Designing a helical minibinder against YjcQ

An exposed patch of strands and loops poses a mixed chemical problem: a binder must cover its nonpolar side chains while giving nearby charges and backbone groups partners as good as the water they lose. Here the target is the YjcQ protein from an unclassified Collinsella, possibly one domain of it, and the binder is a 71-residue helical minibinder. All structures and all effects on binding described here come from computational prediction, not from laboratory measurement.

Target sequence: MKLSRPFSMTSEKTRRKRGKRHGNATSTGNSSTASGASMAKNDYHVIVYRILLYLYTCLKGGEDVDPKRLDEIALAAGANERYWHYILCSLLDYGFISGAVRVEVDNTFDRVYGLDGACITPRGIEYLTDNSFMAKVRKFLKDAKDIAPFI

Starting binder: SEEEEKEKKELIKKIKKLMKKFKKHFRKNGNEEKAKLYIRVFKEAIKEVETDLPKAMRLYEDLLKVFKRIQ

Here is the predicted structure of the unmutated complex.
Amino acid sequence: MKLSRPFSMTSEKTRRKRGKRHGNATSTGNSSTASGASMAKNDYHVIVYRILLYLYTCLKGGEDVDPKRLDEIALAAGANERYWHYILCSLLDYGFISGAVRVEVDNTFDRVYGLDGACITPRGIEYLTDNSFMAKVRKFLKDAKDIAPFI
Amino acid sequence: SEEEEKEKKELIKKIKKLMKKFKKHFRKNGNEEKAKLYIRVFKEAIKEVETDLPKAMRLYEDLLKVFKRIQ
């Protein structure tokens, strides 16, 4: 049975879905895609930069990691819970951070706990300081006069 | 409230009981690194009971599911 007609492309209600109603999906709250910047506040690389910079600052200063400061990064970016944990898992998978634990739960996304023990690794430091995407993020944040890292 | 404080105390008790089961499981299997890692996660859960009860409940539920799987 082949539907020649589509899938739903046709219900007008469906077509209007692209923007409207949600007025509450977290991701829609931050949709700025200025051409020159092309980085939203919930951009993956922006969030990674802020996480790694905070952890690096803790490491250099001999300070304990405060999970509330990490929560503030997620909140400031407007990152939904699934996206936030995806990012944390990617940092663990790439070996940029260690000390936290990934909890695999069968019927939902993996969650990362134990952030008070998180630490940037040497590989994460190299990524933070030498990677071209991180350099773009630094420039973006500097140009936007965004929160100076407290570092 | 008095009922809320009772709920918090019961949750802490459950968290501590589950933590002991995790410690026993991983140490019995010679995995001290995971025992230490999960102990820290359980301590996080206990702290969250006072500051964010829904988050503490979710963390407990996640850990309970993990335990049922690794037995």

The binder's second and third helices face the target, lying against Val101, Val105 and Tyr113, with charged Asp106, Arg111 and Asp116 around them. Every substitution is made in the binder. Each trial is compared with the baseline, the best design up to that point.

Trial 1. Ala35→Glu puts a charge on helix 2, where the alanine has no steady contact with the target. In silico the variant performs about as well as the baseline and is not kept. The glutamate finds no partner either, which probably explains the indifference.

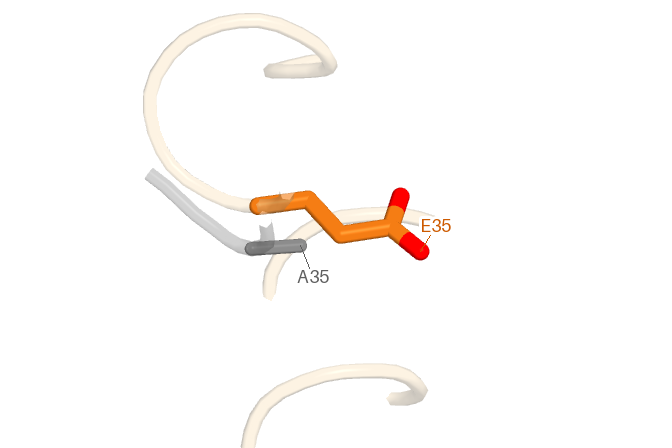
Ala35→Glu, with no target residue near enough to draw; close-ups show the old side chain in gray, the new in orange and target residues in blue. The close-ups each come from a single predicted structure, whose polar contacts are dashed; the description keeps to bonds found in a majority of the models.

Trial 2. Arg69→Lys alters a helix 3 residue that hydrogen-bonds to the backbone of target Glu104 and forms a salt bridge with Asp106. The computed result is a tie, so arginine stays. Lysine makes the same interactions, suggesting that either long cation can serve this acidic loop.

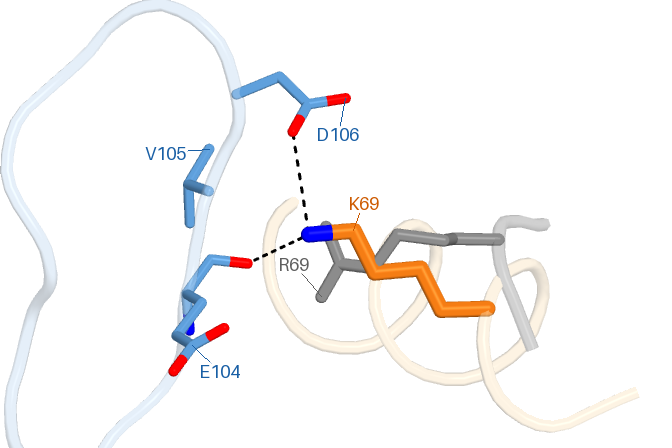
Arg69→Lys beside target Glu104, Val105 and Asp106.

Trial 3. Leu37→Phe, Arg58→Asn and Asp62→Glu come together. Leu37 rests on target Val101, and Arg58 pairs with Glu81 while lying against the like-charged Arg111. Asp62 touches Val105, forms a salt bridge with Arg111 and hydrogen-bonds to Tyr113. The variant greatly underperforms in silico. No reliable binding arrangement emerges, and the blame cannot be divided among the three.

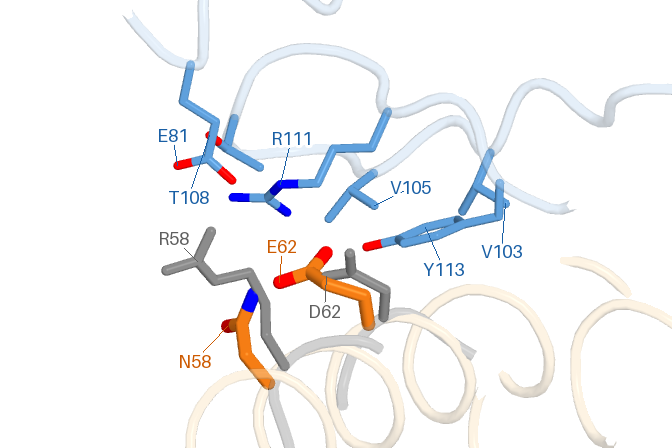
Asp62→Glu and Arg58→Asn near target Glu81, Val105, Arg111 and Tyr113.

Trial 4. Tyr38→Glu, Lys65→Glu and Arg69→Glu replace a tyrosine lying on target Val101, a lysine grazing Val105 and the arginine that engages Glu104 and Asp106. This combination underperforms by a wide margin in silico, and its placement is uncertain. Repulsion from the acidic loop is a plausible cause, as is the lost cover over Val101.

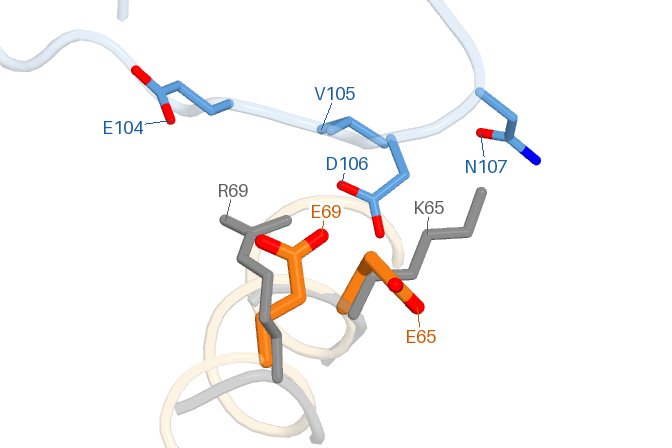
Arg69→Glu and Lys65→Glu beside the target loop from Glu104 to Asn107.

Trial 5. Lys55→Tyr changes a helix 3 residue that only brushes target Asp71. It outperforms the baseline in silico and is carried forward. The new ring packs against target Tyr113, probably burying nonpolar surface that the flexible lysine left open.

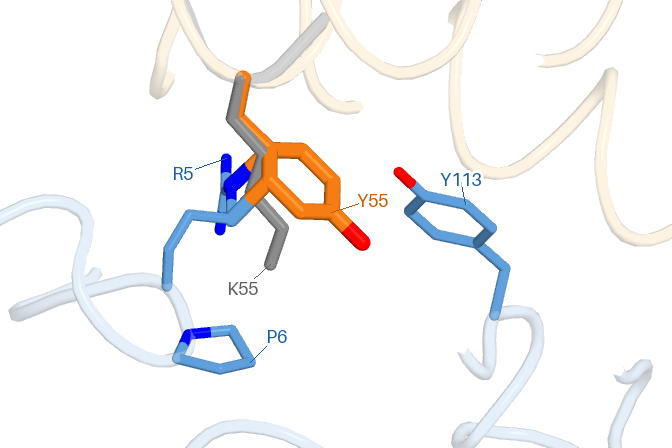
Lys55→Tyr with target Arg5, Pro6 and Tyr113.

Trial 6. Asp52→Trp, Tyr55→Phe and Arg58→Trp affect a loop residue with no steady contact, the ring on target Tyr113, and the arginine beside Glu81 and Arg111. In silico the variant falls far below the baseline, with no dependable model of the complex. The tryptophans may crowd the site, but the loss of the tyrosine hydroxyl is not tested separately.

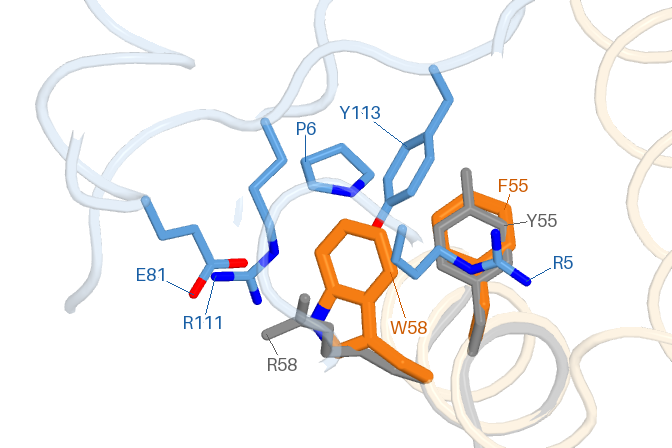
Arg58→Trp and Tyr55→Phe near target Glu81, Arg111 and Tyr113.

Trial 7. Asp52→Pro acts alone in the loop between helices 2 and 3, where the aspartate has no lasting hold on the target. It underperforms severely in silico, and the binder cannot be placed with confidence. Lost contacts do not explain this. Proline restricts the backbone and lacks an amide hydrogen, so it may distort the turn that positions the helices.

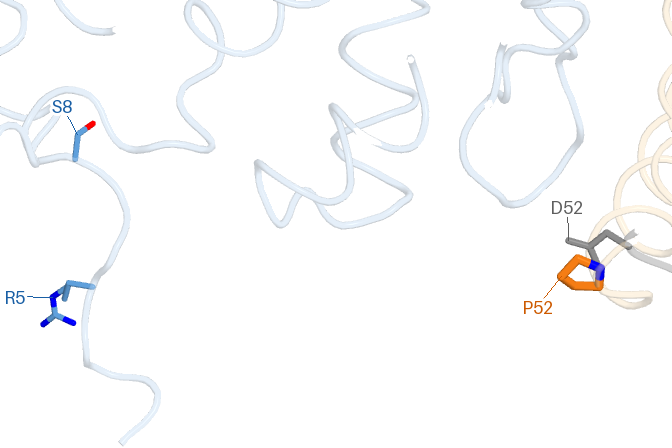
Asp52→Pro near target Arg5 and Ser8.

Trial 8. Lys47→Arg, Arg58→Gln and Leu59→Met are combined. Lys47 has no steady partner, Arg58 lies by target Glu81 and Arg111, and Leu59 rests on Tyr113. The trio outperforms in silico and joins the baseline. Arg47 forms a salt bridge with target Asp116, Gln58 stays against Arg111, Met59 stays on Tyr113, and binder Val66 now meets Val103. The new ion pair and relief of repulsion with Arg111 may outweigh the lost Glu81 bridge, though no single substitution can be credited.

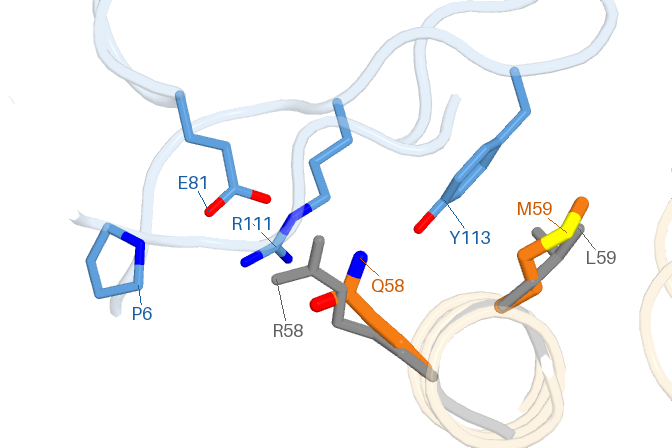
Arg58→Gln and Leu59→Met with target Glu81, Arg111 and Tyr113.

Trial 9. Asp52→Tyr changes the loop residue, which now grazes target Lys2. Performance in silico is essentially unchanged, and aspartate is retained. The tyrosine lies against target Arg5 to no evident benefit. Since a large ring is tolerated, the trouble with proline more likely concerns the backbone.

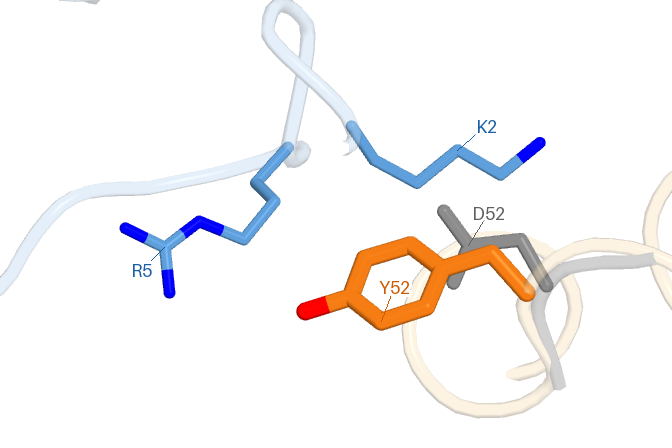
Asp52→Tyr beside target Lys2 and Arg5.

Trial 10. Gln58→Trp enlarges the side chain lying against target Arg111. The variant underperforms in silico. Tryptophan still touches Arg111, as binder Asp62 now does too, but the binder shifts, parting its Tyr38 from target Val101 and its Val66 from Val103. The bulky ring seems to be accommodated at the expense of packing elsewhere.

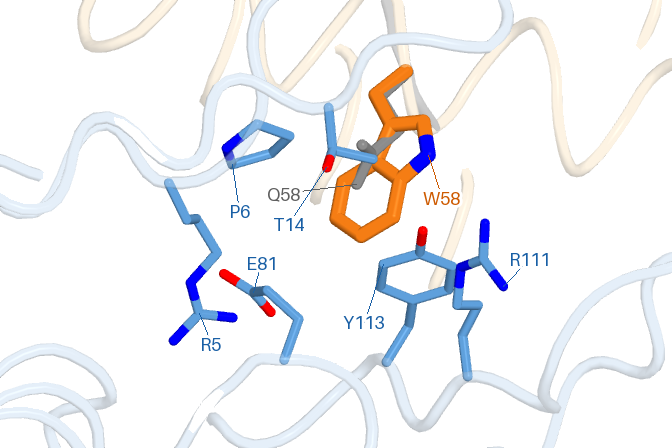
Gln58→Trp among target Arg5, Glu81, Arg111 and Tyr113.

Trial 11. Leu37→Phe, this time alone, replaces the helix 2 leucine on target Val101. In silico it underperforms the baseline. The ring covers Gly99 as well as Val101, binder Tyr55 reaches target Arg5, and Arg69 gains a salt bridge to Glu104, yet Val66 loses Val103. Added contacts need not mean a better fit, and the larger side chain may disturb how the helices sit.

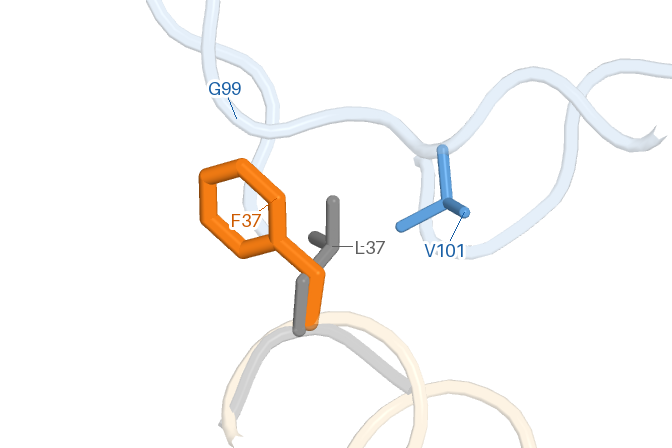
Leu37→Phe against target Gly99 and Val101.

Trial 12. Arg40→Thr, Glu44→Asp and Tyr55→Val shorten three side chains. Arg40 hydrogen-bonds to the backbone of target Gly99 and Gly114, pairs with Asp116 and touches Gly117. Glu44 bonds to the Gly114 backbone despite the like charge of Asp116 nearby, and Tyr55 contacts Met1, Lys2 and Tyr113. The variant underperforms heavily in silico, leaving its position unresolved. The shorter residues may not reach their partners, but which matters most is unknown.

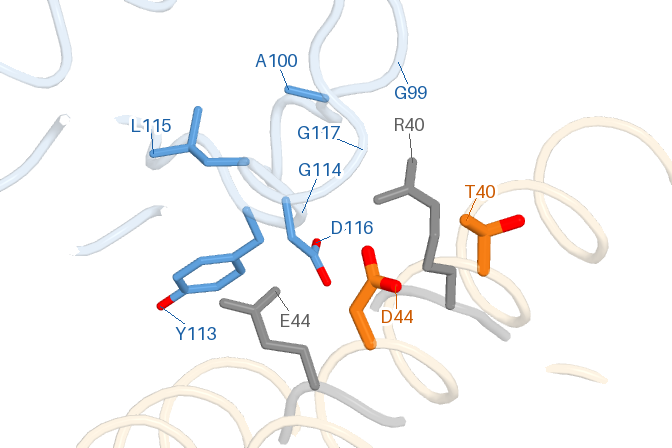
Glu44→Asp and Arg40→Thr near target Gly99, Gly114 and Asp116.

Trial 13. Arg40→Leu, Arg47→Gln and Arg69→Lys replace both arginines paired with target Asp116 and the one engaging Glu104 and Asp106. The result in silico is far below the baseline. The binder shifts, Leu40 and Gln47 make no steady contact, Lys69 pairs with Glu104 and Asp106, and Tyr55 meets target Met9. Lys69 was tolerated earlier, so leaving Asp116 without a cation is the likelier cause.

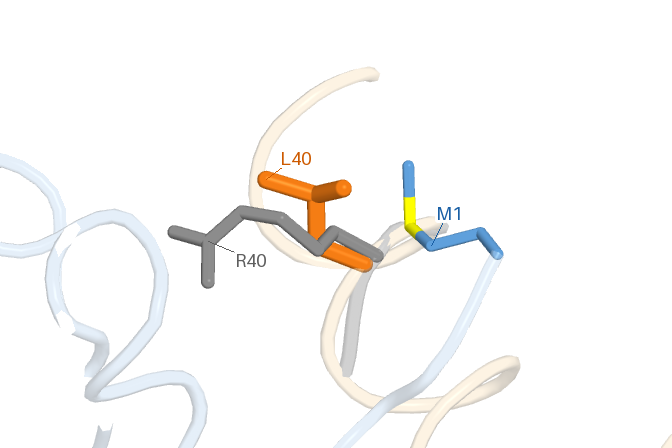
Arg40→Leu with target Met1.

Trial 14. Met59→Tyr changes a helix 3 residue resting on target Tyr113. It underperforms in silico. Tyr59 keeps that contact and hydrogen-bonds to the Gly114 backbone, while binder Glu44 presses against Gly114 and Asp116 and Tyr55 reaches Arg5. Binder Val41, however, loses Tyr113. A rigid ring may crowd a space that aliphatic leucine or methionine shares more easily.

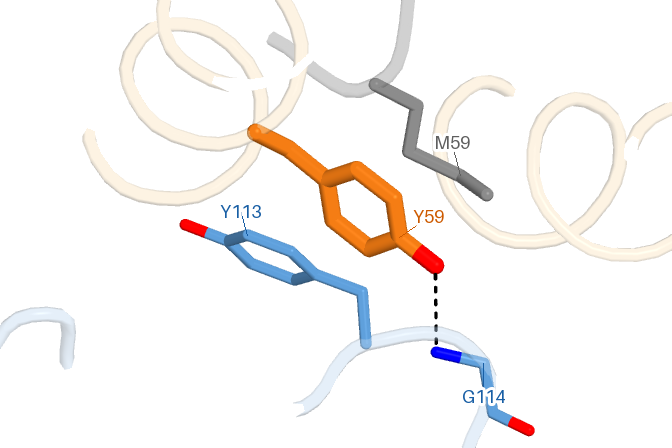
Met59→Tyr beside target Tyr113 and Gly114.

Trial 15. Lys65→Gln alters a helix 3 residue in only glancing contact with target Val105. The variant outperforms the baseline by a large margin in silico and replaces it. Gln65 hydrogen-bonds to the backbone of target Asp106. Its neutral amide can both donate and accept hydrogen bonds, and probably secures the helix against this loop more precisely than lysine does.

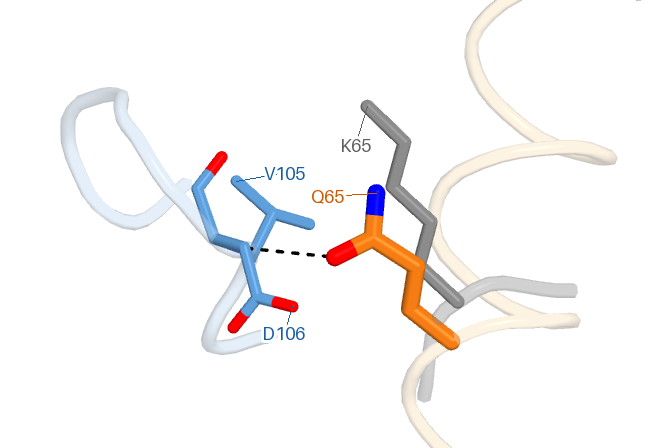
Lys65→Gln beside target Val105 and Asp106.

Trial 16. Leu37→Phe, Glu44→Leu and Glu48→Met make helix 2 more hydrophobic. Leu37 lies on target Val101, Glu44 bonds to the Gly114 backbone near Asp116, and Glu48 has no steady partner. In silico this set underperforms badly and yields no trustworthy complex. Phe37 was already unfavorable alone, and leucine's inability to replace the Glu44 hydrogen bond may add to the damage.

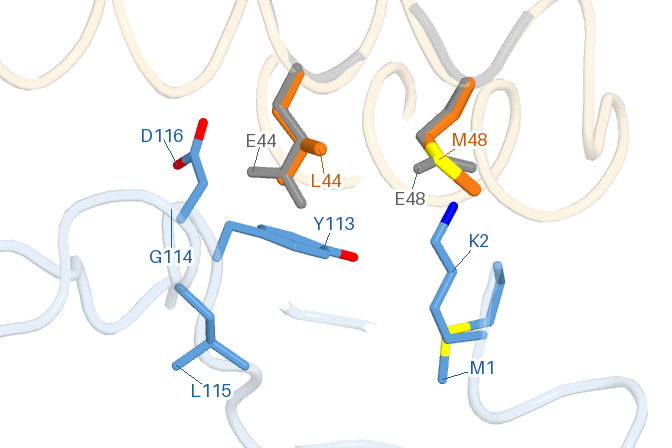
Glu44→Leu and Glu48→Met near target Tyr113, Gly114 and Asp116.

Trial 17. Gln58→Phe replaces a glutamine that lies against target Arg111 and, in this baseline, hydrogen-bonds to Tyr113. It greatly underperforms in silico. Phenylalanine keeps the Arg111 contact but cannot make the hydrogen bond. Together with the tryptophan result, this suggests that the position suits a slim polar side chain better than an aromatic ring.

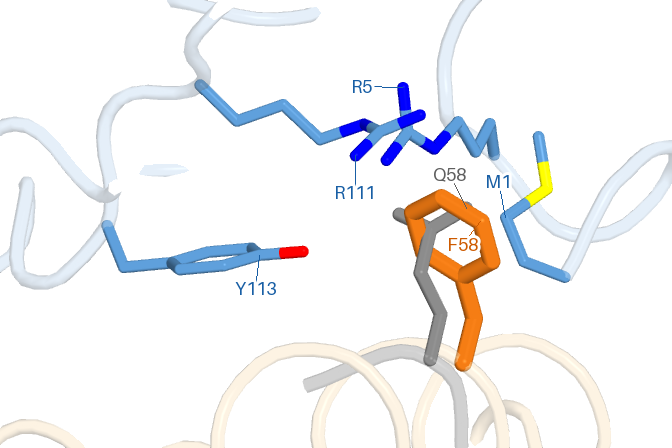
Gln58→Phe near target Arg5, Arg111 and Tyr113.

Trial 18. Arg40→Gly removes the side chain that engages target Gly99, Gly114, Asp116 and Gly117. The variant runs about level with the baseline in silico and is not adopted. Glycine makes no steady contact, but the binder shifts so that its Leu37 meets target Gly99 and its Val41 meets Val101. This repacking may compensate, and Arg47 remains available for Asp116. A well-connected residue is not necessarily indispensable.

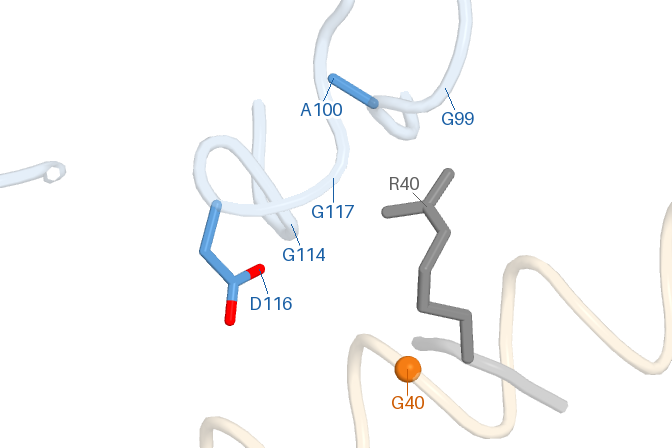
Arg40→Gly near target Gly99, Gly114, Asp116 and Gly117.

Trial 19. Asp52→Leu, Tyr55→Leu and Asp62→Gln are made together. Asp52 skims target Lys2 and Ser4, and Tyr55 rests on Tyr113. Asp62 touches Val105, pairs with Arg111, and both packs against and hydrogen-bonds to Tyr113. The combination underperforms sharply in silico, with no convincing placement. Losing the ring and the salt bridge could each contribute, but their effects are not separated.

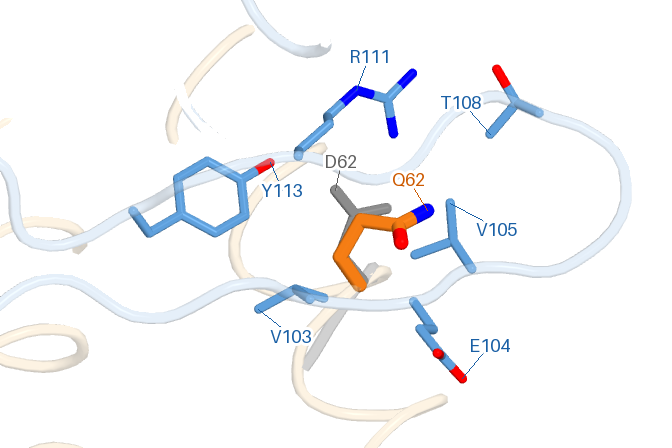
Asp62→Gln among target Val105, Arg111 and Tyr113.

The best design overall is the baseline from trial 15, carrying Lys47→Arg, Lys55→Tyr, Arg58→Gln, Leu59→Met and Lys65→Gln. It far outperforms the starting binder in silico, and its interface is predicted with confidence.

Final binder: SEEEEKEKKELIKKIKKLMKKFKKHFRKNGNEEKAKLYIRVFKEAIREVETDLPYAMQMYEDLLQVFKRIQ

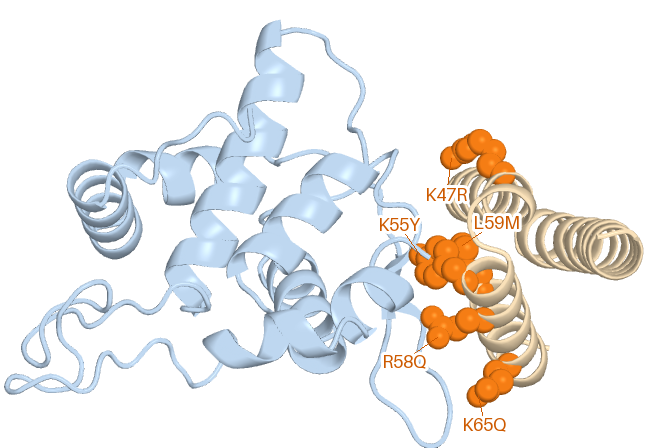
The final complex, with the target in pale blue, the binder in pale orange and side chains that differ from the start as orange spheres.

The predictions favor a binder that surrounds target Tyr113 with a tyrosine at position 55 and aliphatic side chains at 41 and 59. Binder Leu37 and Tyr38 cover target Val101, and Val66 covers Val103. Beside target Arg111, the favored design has glutamine at 58 and aspartate at 62, although Asp62, like Glu44 at the Gly114 backbone, was only replaced in combination with other residues.

Along the target's acidic loops, the predictions favor glutamine at 65 for the Asp106 backbone, arginine or lysine at 69, and a cation near Asp116. Arg47 supplies one, and with it present Arg40 can give way to glycine. Positions 35 and 52 contribute little directly. The choices to avoid, as modelled, are aromatic rings at 37, 58 and 59, proline at 52, and, less certainly, acids facing the Glu104–Asp106 loop or the removal of both cations beside Asp116.